# Fitting a minibinder to the loops of a blue copper protein

The surface covered by this binder was a patch of loops on a blue (type 1) copper domain-containing protein from Halobacteria. It mixed leucine, proline and tyrosine side chains with glutamines and charged groups.

Target sequence: MTIEMERRTFVRGIGAVTVAGALAGCSGGGNGDGDGGGDTTTTSGDGGGEATASVPSEVDTYLNDNDARLYNGNAVDETGNDTVTVSVGAGEQNYAFDPAAVKISTGTTVEWAWGGDLQHNVVATDGTFESERYTSPGVNFSYTFEEAGNYTYYCTPHRQLGMHGAIIVE

The starting design, a helical minibinder of 74 residues: NYELRLILRRLREYQRQGRPMTDDELDEIVKELKKVDKGGRIWNRVSRLVARLYGYNAKELLRKMIEIFEEALQ

The two are predicted to dock like this:
């Protein structure tokens, strides 16, 4: 006896079928996700299985103006998590933050985890945080975001080469 | 290639000073080069060099940058 027609394929392991349509466009415009909070809209759409959020215009401008590597116009939505990891030294040439943009809740700790062997640091554009420079792999810097807002940052050695990121805190 | 020759002159001046460029000096050179040669051959070679040598060997970095400009601007 065979009942394989009921199972869908593993190709459907991609879970990005949610529609923020809440919106499906009728009610709010800026906020998609059945969450009526008036916050930055969560946008699903990349098929990669990760939740995404829209990016405030000042963050989008910063990341585009600095040619931020690995930025695709969206943020990864990590709201509700206590701890979030950002890779340092990501990308084909090992000088990117991955994800480039992340949305978190107040109270979340972000851990920056170095990979590769290039020297990096993490420096907030507004002076809120600044790490030392490290080459060693591992979590070398963390920061707990207690205040909502937009925090853009860069790596000093690779600032002119597109190594920029942002933490969006709601 | 006037802007590129101006950058090369600044690099040669730093070399004559006999000390490594500071991080700020290097950042200003790289920023200017990106502005005038983004996507160009000098930019592509210099950016890869900076990515590897920034923070490790500023004299070697300066010397190699000058070589790249001189080769390209013969």
């Amino acid at each position: 006896m065979t009942i394989e027609m009921e199972r869908r394929t593993f190709v459907r392991g991609i879970g990005a079928v949610t529609v923020a349509g809440a919106l499906a466009g009728c009610s709010g415009g800026g906020n998609g996700d059945g969450d009526g909070g008036g916050d930055t809209t969560t946008t699903s759409g990349d098929g990669g299985g990760e939740a995404t959020a829209s990016v405030p215009s000042e963050v989008d401008t910063y990341l585009n103006d600095n040619d931020a590597r690995l930025y695709n116009g969206n943020a990864v939505d990590e709201t509700g998590n206590d701890t979030v990891t950002v890779s340092v030294g990501a990308g084909e040439q090992n000088y990117a933050f991955d994800p480039a943009a992340v949305k978190i809740s107040t109270g979340t700790t972000v851990e920056w985890a170095w990979g590769g062997d290039l020297q990096h640091n993490v420096v907030a554009t507004d002076g809120t945080f600044e790490s030392e420079r490290y080459t060693s792999p591992g979590v070398n810097f963390s920061y707990t975001f207690e205040e909502a807002g937009n925090y853009t940052y860069y790596c000093t050695p690779h600032r002119q080469l597109g190594m920029h990121g942002a933490i969006i805190v709601e | 290639n006037y802007e590129l020759r101006l950058i090369l002159r600044r690099l040669r001046e730093y070399q004559r000073q006999g000390r490594p460029m500071t991080d700020d000096e290097l950042d200003e050179i790289v920023k200017e080069l990106k502005k005038v040669d983004k996507g160009g051959r000098i930019w592509n070679r210099v950016s890869r060099l900076v990515a590897r040598l920034y923070g490790y060997n500023a004299k070697e970095l300066l010397r190699k940058m000058i070589e790249i400009f001189e080769e390209a601007l013969q």

Nothing here was measured: every structure, contact and effect on binding was a computed prediction. A script chose the substitutions, and each variant was built on and compared with the current lead, the best design up to that point. All substitutions were in the binder.

## 1. Y54F and G55L

With Y54F and G55L, predicted affinity fell far below that of the starting design. Both positions sat in the binder loop between helices 3 and 4, where Y54 had rested against the target's P157 and G55 had grazed its Q119. The variant could not be placed reliably on the target. Glycine allows backbone turns that leucine resists, so the loop may have been strained, although the lost tyrosine hydroxyl could also have mattered.

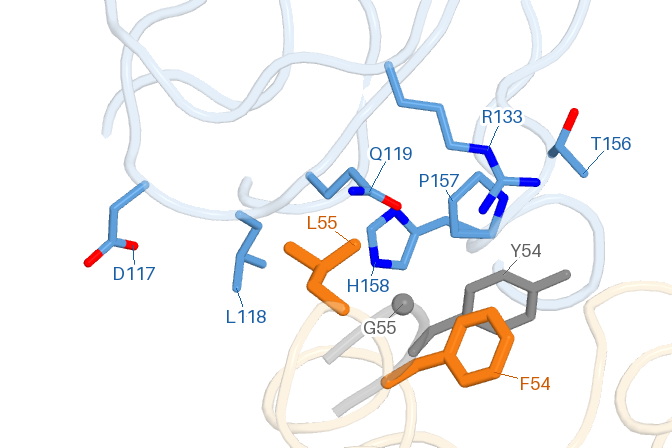
Y54F and G55L near target Q119 and P157, with old side chains in gray, new ones in orange and target residues in blue. Here and below, any dashes link polar atoms that lie close in one sampled model; the text goes by what most predictions agree on, which may be fewer bonds.

## 2. D23K and Y56W

As for D23K with Y56W, the binder was predicted to hold the target far more loosely. D23, in helix 2, had formed a salt bridge with target R133, while Y56, in helix 4, had hydrogen-bonded to the backbone of target D117. No trustworthy binding arrangement emerged. Lysine would bring a positive charge toward the arginine, and tryptophan would replace the hydroxyl with extra bulk, so either could have been responsible.

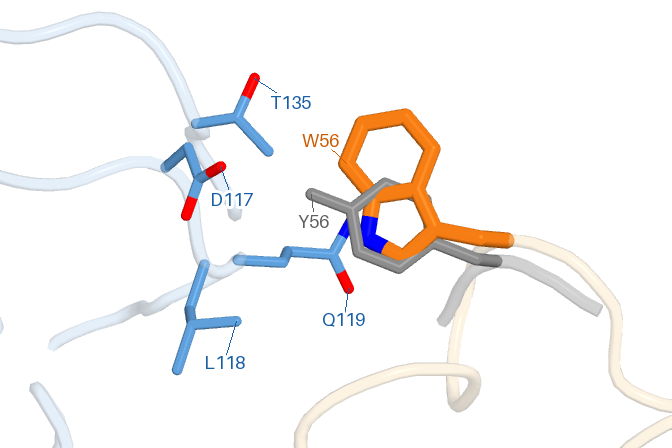
Y56W beside target D117, L118, Q119 and T135.

## 3. K34H and Y54V

Consider K34H with Y54V, which worsened predicted binding. From helix 2, K34 had made a salt bridge with target D67 and a hydrogen bond to the backbone of target Q160. Histidine is shorter and mostly uncharged, and valine offers the target's P157 less surface than tyrosine does. Both were plausible costs, but the variant's position was too uncertain to tell.

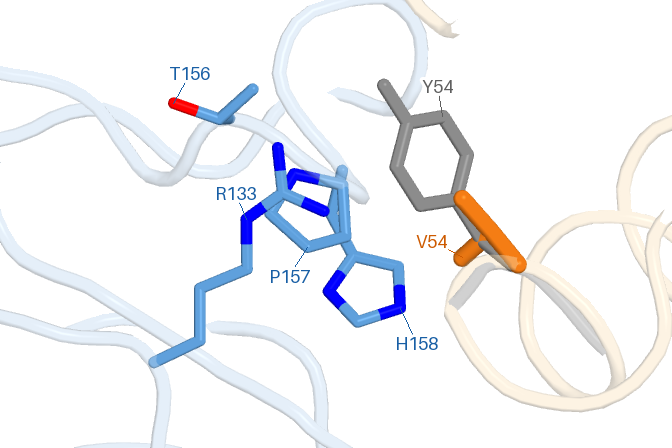
Y54V with target R133, T156, P157 and H158.

## 4. K34E and R48L

In a word, the prediction for K34E with R48L was worse, and by a wide margin. Glutamate reversed the charge that had paired with target D67, probably turning attraction into repulsion. R48, in helix 3, had only brushed target Q93. That made K34E the likelier culprit, though it was not tested alone and the variant gave no dependable complex to inspect.

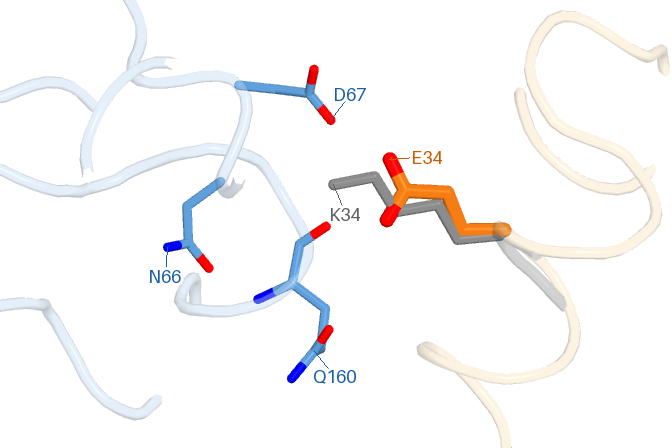
K34E near target N66, D67 and Q160.

## 5. K31N and Y56R

Computed affinity diminished with K31N and Y56R. In helix 2, the long side chain of K31 had lain against target Q160, which the shorter asparagine scarcely reached. Arginine at position 56 lost the tyrosine's hydrogen bond and only skimmed target D117 and L118. Contact thinned at both sites, so neither substitution could take the blame alone.

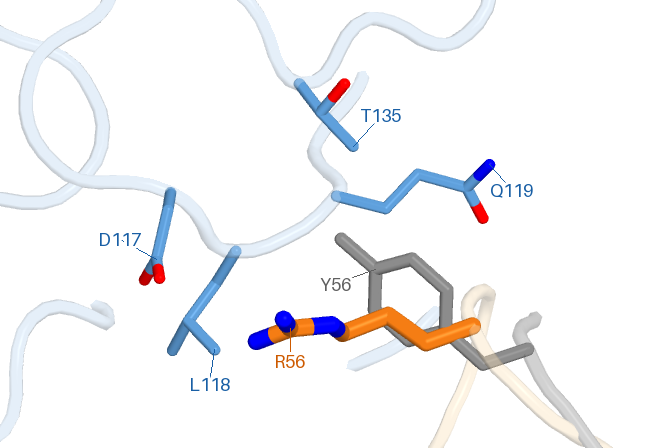
Y56R alongside target D117, L118, Q119 and T135.

## 6. K31P

With K31P, the binder was expected to bind far more loosely. The lysine had leaned on target Q160, whereas the proline variant found no convincing placement. Proline lacks the backbone hydrogen that holds helical turns together, so it probably distorted helix 2 as well as removing a contact. The starting design remained the current lead.

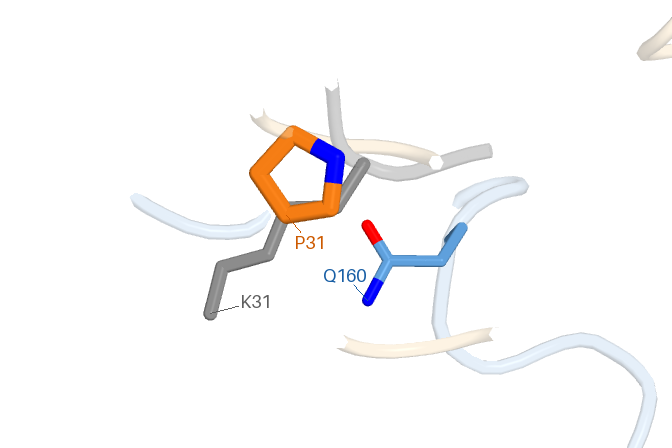
K31P next to target Q160.

## 7. Y56E and A58I

Take Y56E with A58I, which improved predicted binding. Within helix 4, glutamate gave up the hydrogen bond to the backbone of target D117 and made only glancing contact with target T135. Position 58 had no lasting contact as either alanine or isoleucine. Elsewhere, the binder's D23 settled against target T156.

These contacts did not readily explain the gain, and neither substitution was isolated. They did suggest that the tyrosine's hydrogen bond was dispensable. Both substitutions were carried forward in the current lead.

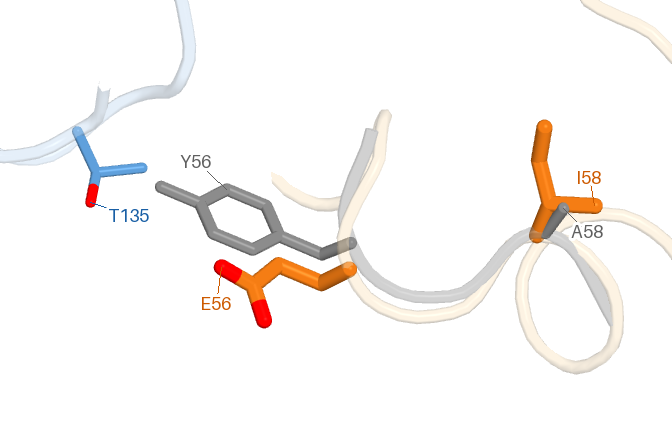
Y56E and A58I, shown with target T135.

## 8. A51Y

The computed verdict on A51Y was much worse. A51, in helix 3, had nestled against target Y95 while its backbone hydrogen-bonded to target H158. With tyrosine there, the binder had no well-defined position. A backbone that close to the target may have left too little room for a long, rigid aromatic side chain.

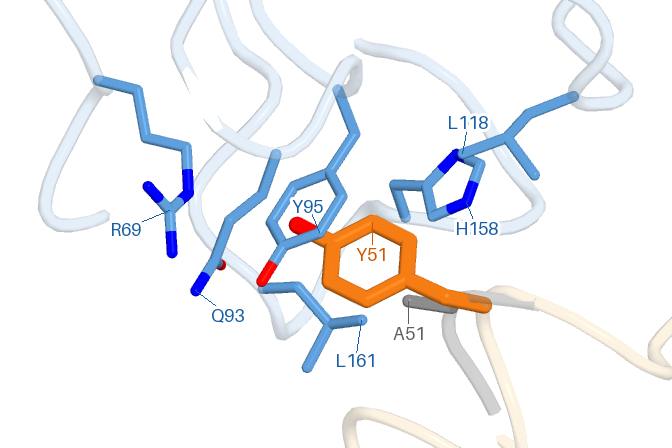
A51Y among target Q93, Y95, L118, H158 and L161.

## 9. R41K and V50F

Predicted affinity dropped sharply with R41K and V50F, both in helix 3. R41 had made no consistent target contact, and V50 had lightly touched target P157 and L161. The variant's contacts could not be established. Crowding by phenylalanine seemed a likelier cause than the conservative lysine swap, but the two were not separated.

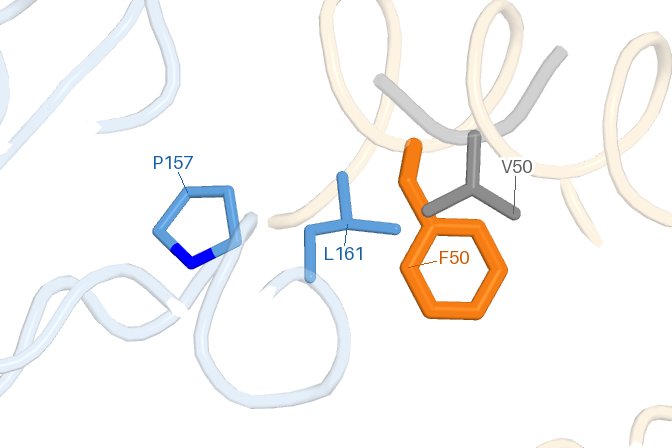
V50F beside target P157 and L161.

## 10. V30A and W43R

Turning to V30A with W43R, modelled binding was far looser. V30 in helix 2 had pressed against target Q160, and W43 in helix 3 against target L161. Alanine shrank one nonpolar surface, and arginine replaced the other with a charged group poorly suited to leucine. Either loss might explain why no reliable complex was found.

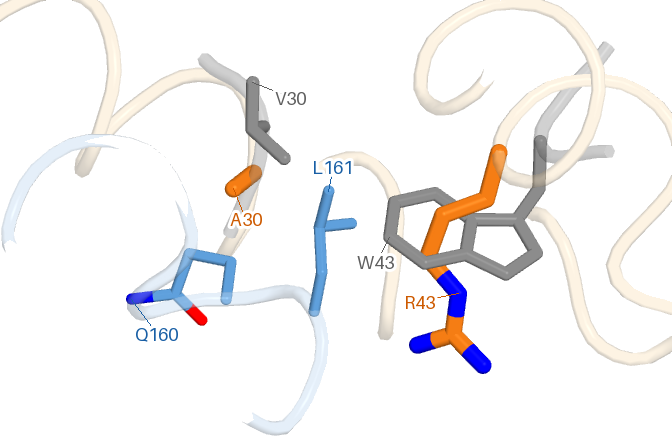
V30A and W43R with target Q160 and L161.

## 11. S47F and Y54N

Consider S47F with Y54N, which weakened predicted binding. S47, in helix 3, had just reached target L161, whereas phenylalanine lay against both that leucine and target Y95. Position 54 traded target P157 for L118.

The whole binder shifted. Its V50 gained contact with target L161 and a backbone hydrogen bond to target H158, and the backbone of its L53 bonded to that of target Q119. These added contacts did not account for the decline, a reminder that a busier interface need not be a better one.

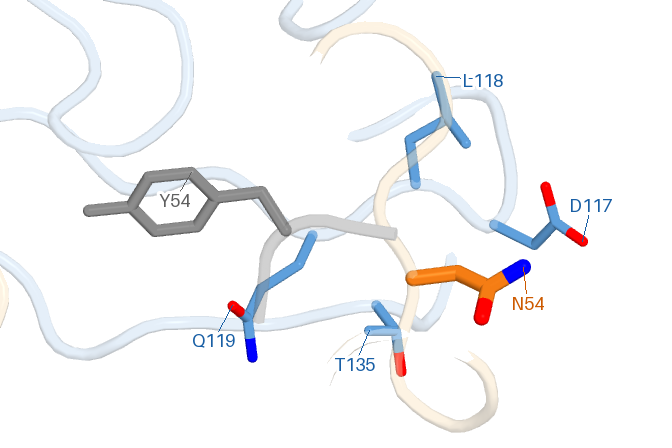
Y54N near target D117, L118, Q119 and T135.

## 12. S47R

Summed up in a word, the forecast for S47R was worse. Arginine went beyond the serine's faint contact, hydrogen-bonding to target Y95 and lying along target L161, which the binder's V50 also met more closely. Again the contacts alone offered no explanation. Both large replacements at position 47 appeared in poorer variants, hinting that bulk there carried a cost.

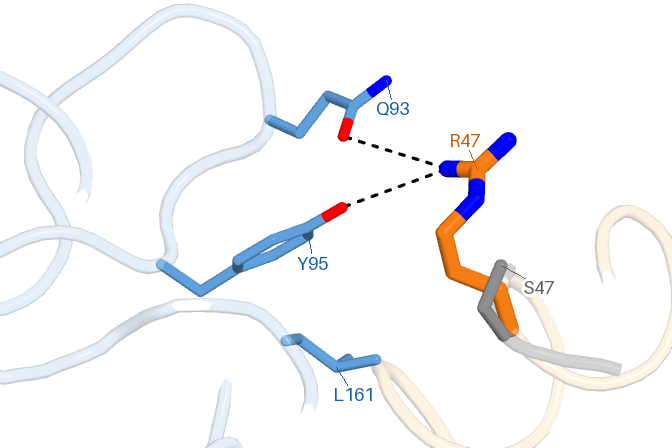
S47R with target Q93, Y95 and L161.

## 13. Y54N

With Y54N alone, predicted affinity improved over the current lead. The loop residue left target P157 and settled against target Q119, while the binder's V50 closed onto target L161. A small amide may have suited the loop and its glutamine neighbor better than a ring did.

Y54N was kept. Variant 11 had made the same substitution on the same design, so its decline pointed to the addition of S47F.

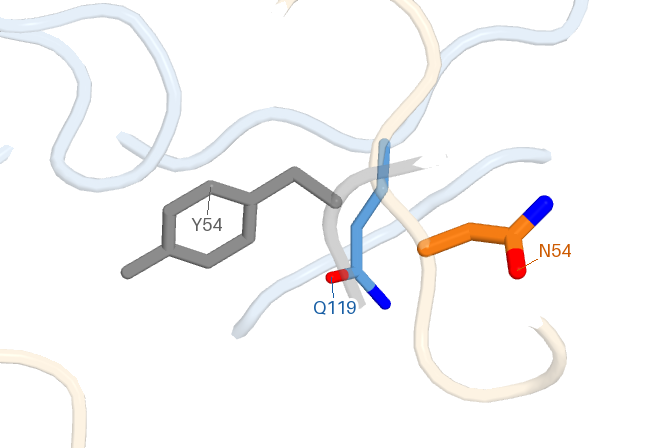
Y54N beside target Q119.

## 14. V30L and A51I

As for V30L with A51I, the binder was predicted to grip more tightly. Leucine maintained the valine's contact with target Q160. Isoleucine preserved the contact with target Y95 and the backbone hydrogen bond to target H158, and also reached target L161. The binder's W43 now met target Q160 as well.

Modestly larger aliphatic side chains probably filled spare room, with isoleucine fitting where tyrosine apparently had not. The credit belonged to the pair, and both joined the current lead.

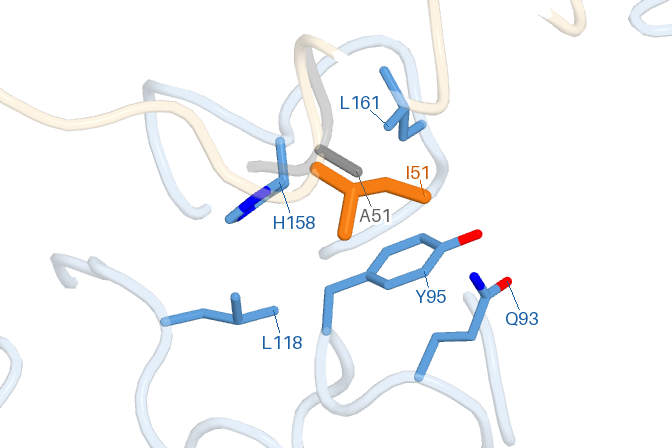
A51I among target Q93, Y95, L118, H158 and L161.

## 15. K34N and W43L

Take K34N with W43L, which greatly worsened predicted binding. In the current lead, K34 hydrogen-bonded to both the backbone and side chain of target Q160, and W43 spanned target Q160 and L161. The variant could not be positioned with any certainty. Asparagine is still polar and leucine still hydrophobic, so lost reach, or the lost charge, may have been the problem. Neither substitution was kept.

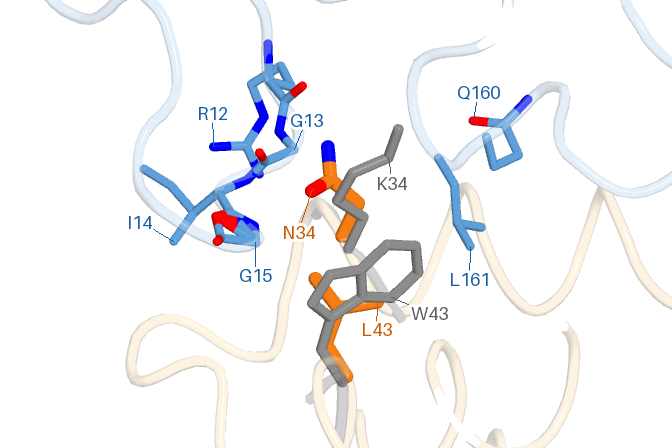
K34N and W43L with target residues including Q160 and L161.

## What this target wants from a binder

The best design was variant 14, which carried V30L, A51I, Y54N, Y56E and A58I. It was predicted to bind far better than the start, with a confidently modelled interface.

Final sequence: NYELRLILRRLREYQRQGRPMTDDELDEILKELKKVDKGGRIWNRVSRLVIRLNGENIKELLRKMIEIFEEALQ

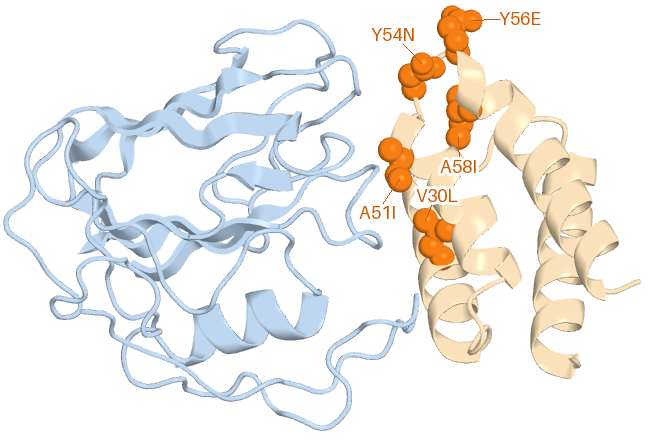
The final complex, with the target in pale blue, the binder in pale orange and side chains that differ from the start as orange spheres.

The predictions favored a binder that wrapped the target's Q160 and L161. Binder D27 and K34 supplied hydrogen bonds to the glutamine, while L30, K31 and W43 lay against it. The leucine was covered by binder W43, S47, V50 and I51, with I51 also engaging target Y95 and H158. The preferred side chains were long at 31, long and positive at 34, broad and aromatic at 43, small at 47, and aliphatic at 30, 50 and 51.

Around that center, the models favored complementary polar groups. Binder D23 paired with target R133, binder R52 paired with target D117 while resting on L118, and a small amide at 54 met target Q119.

The predictions argued most directly against proline at 31, tyrosine at 51 and bulk at 47. With less certainty, because those substitutions came in pairs, they also discouraged reversing the charge at 23 or 34, shortening K31 or K34, shrinking position 30, replacing W43 and putting a ring at 50.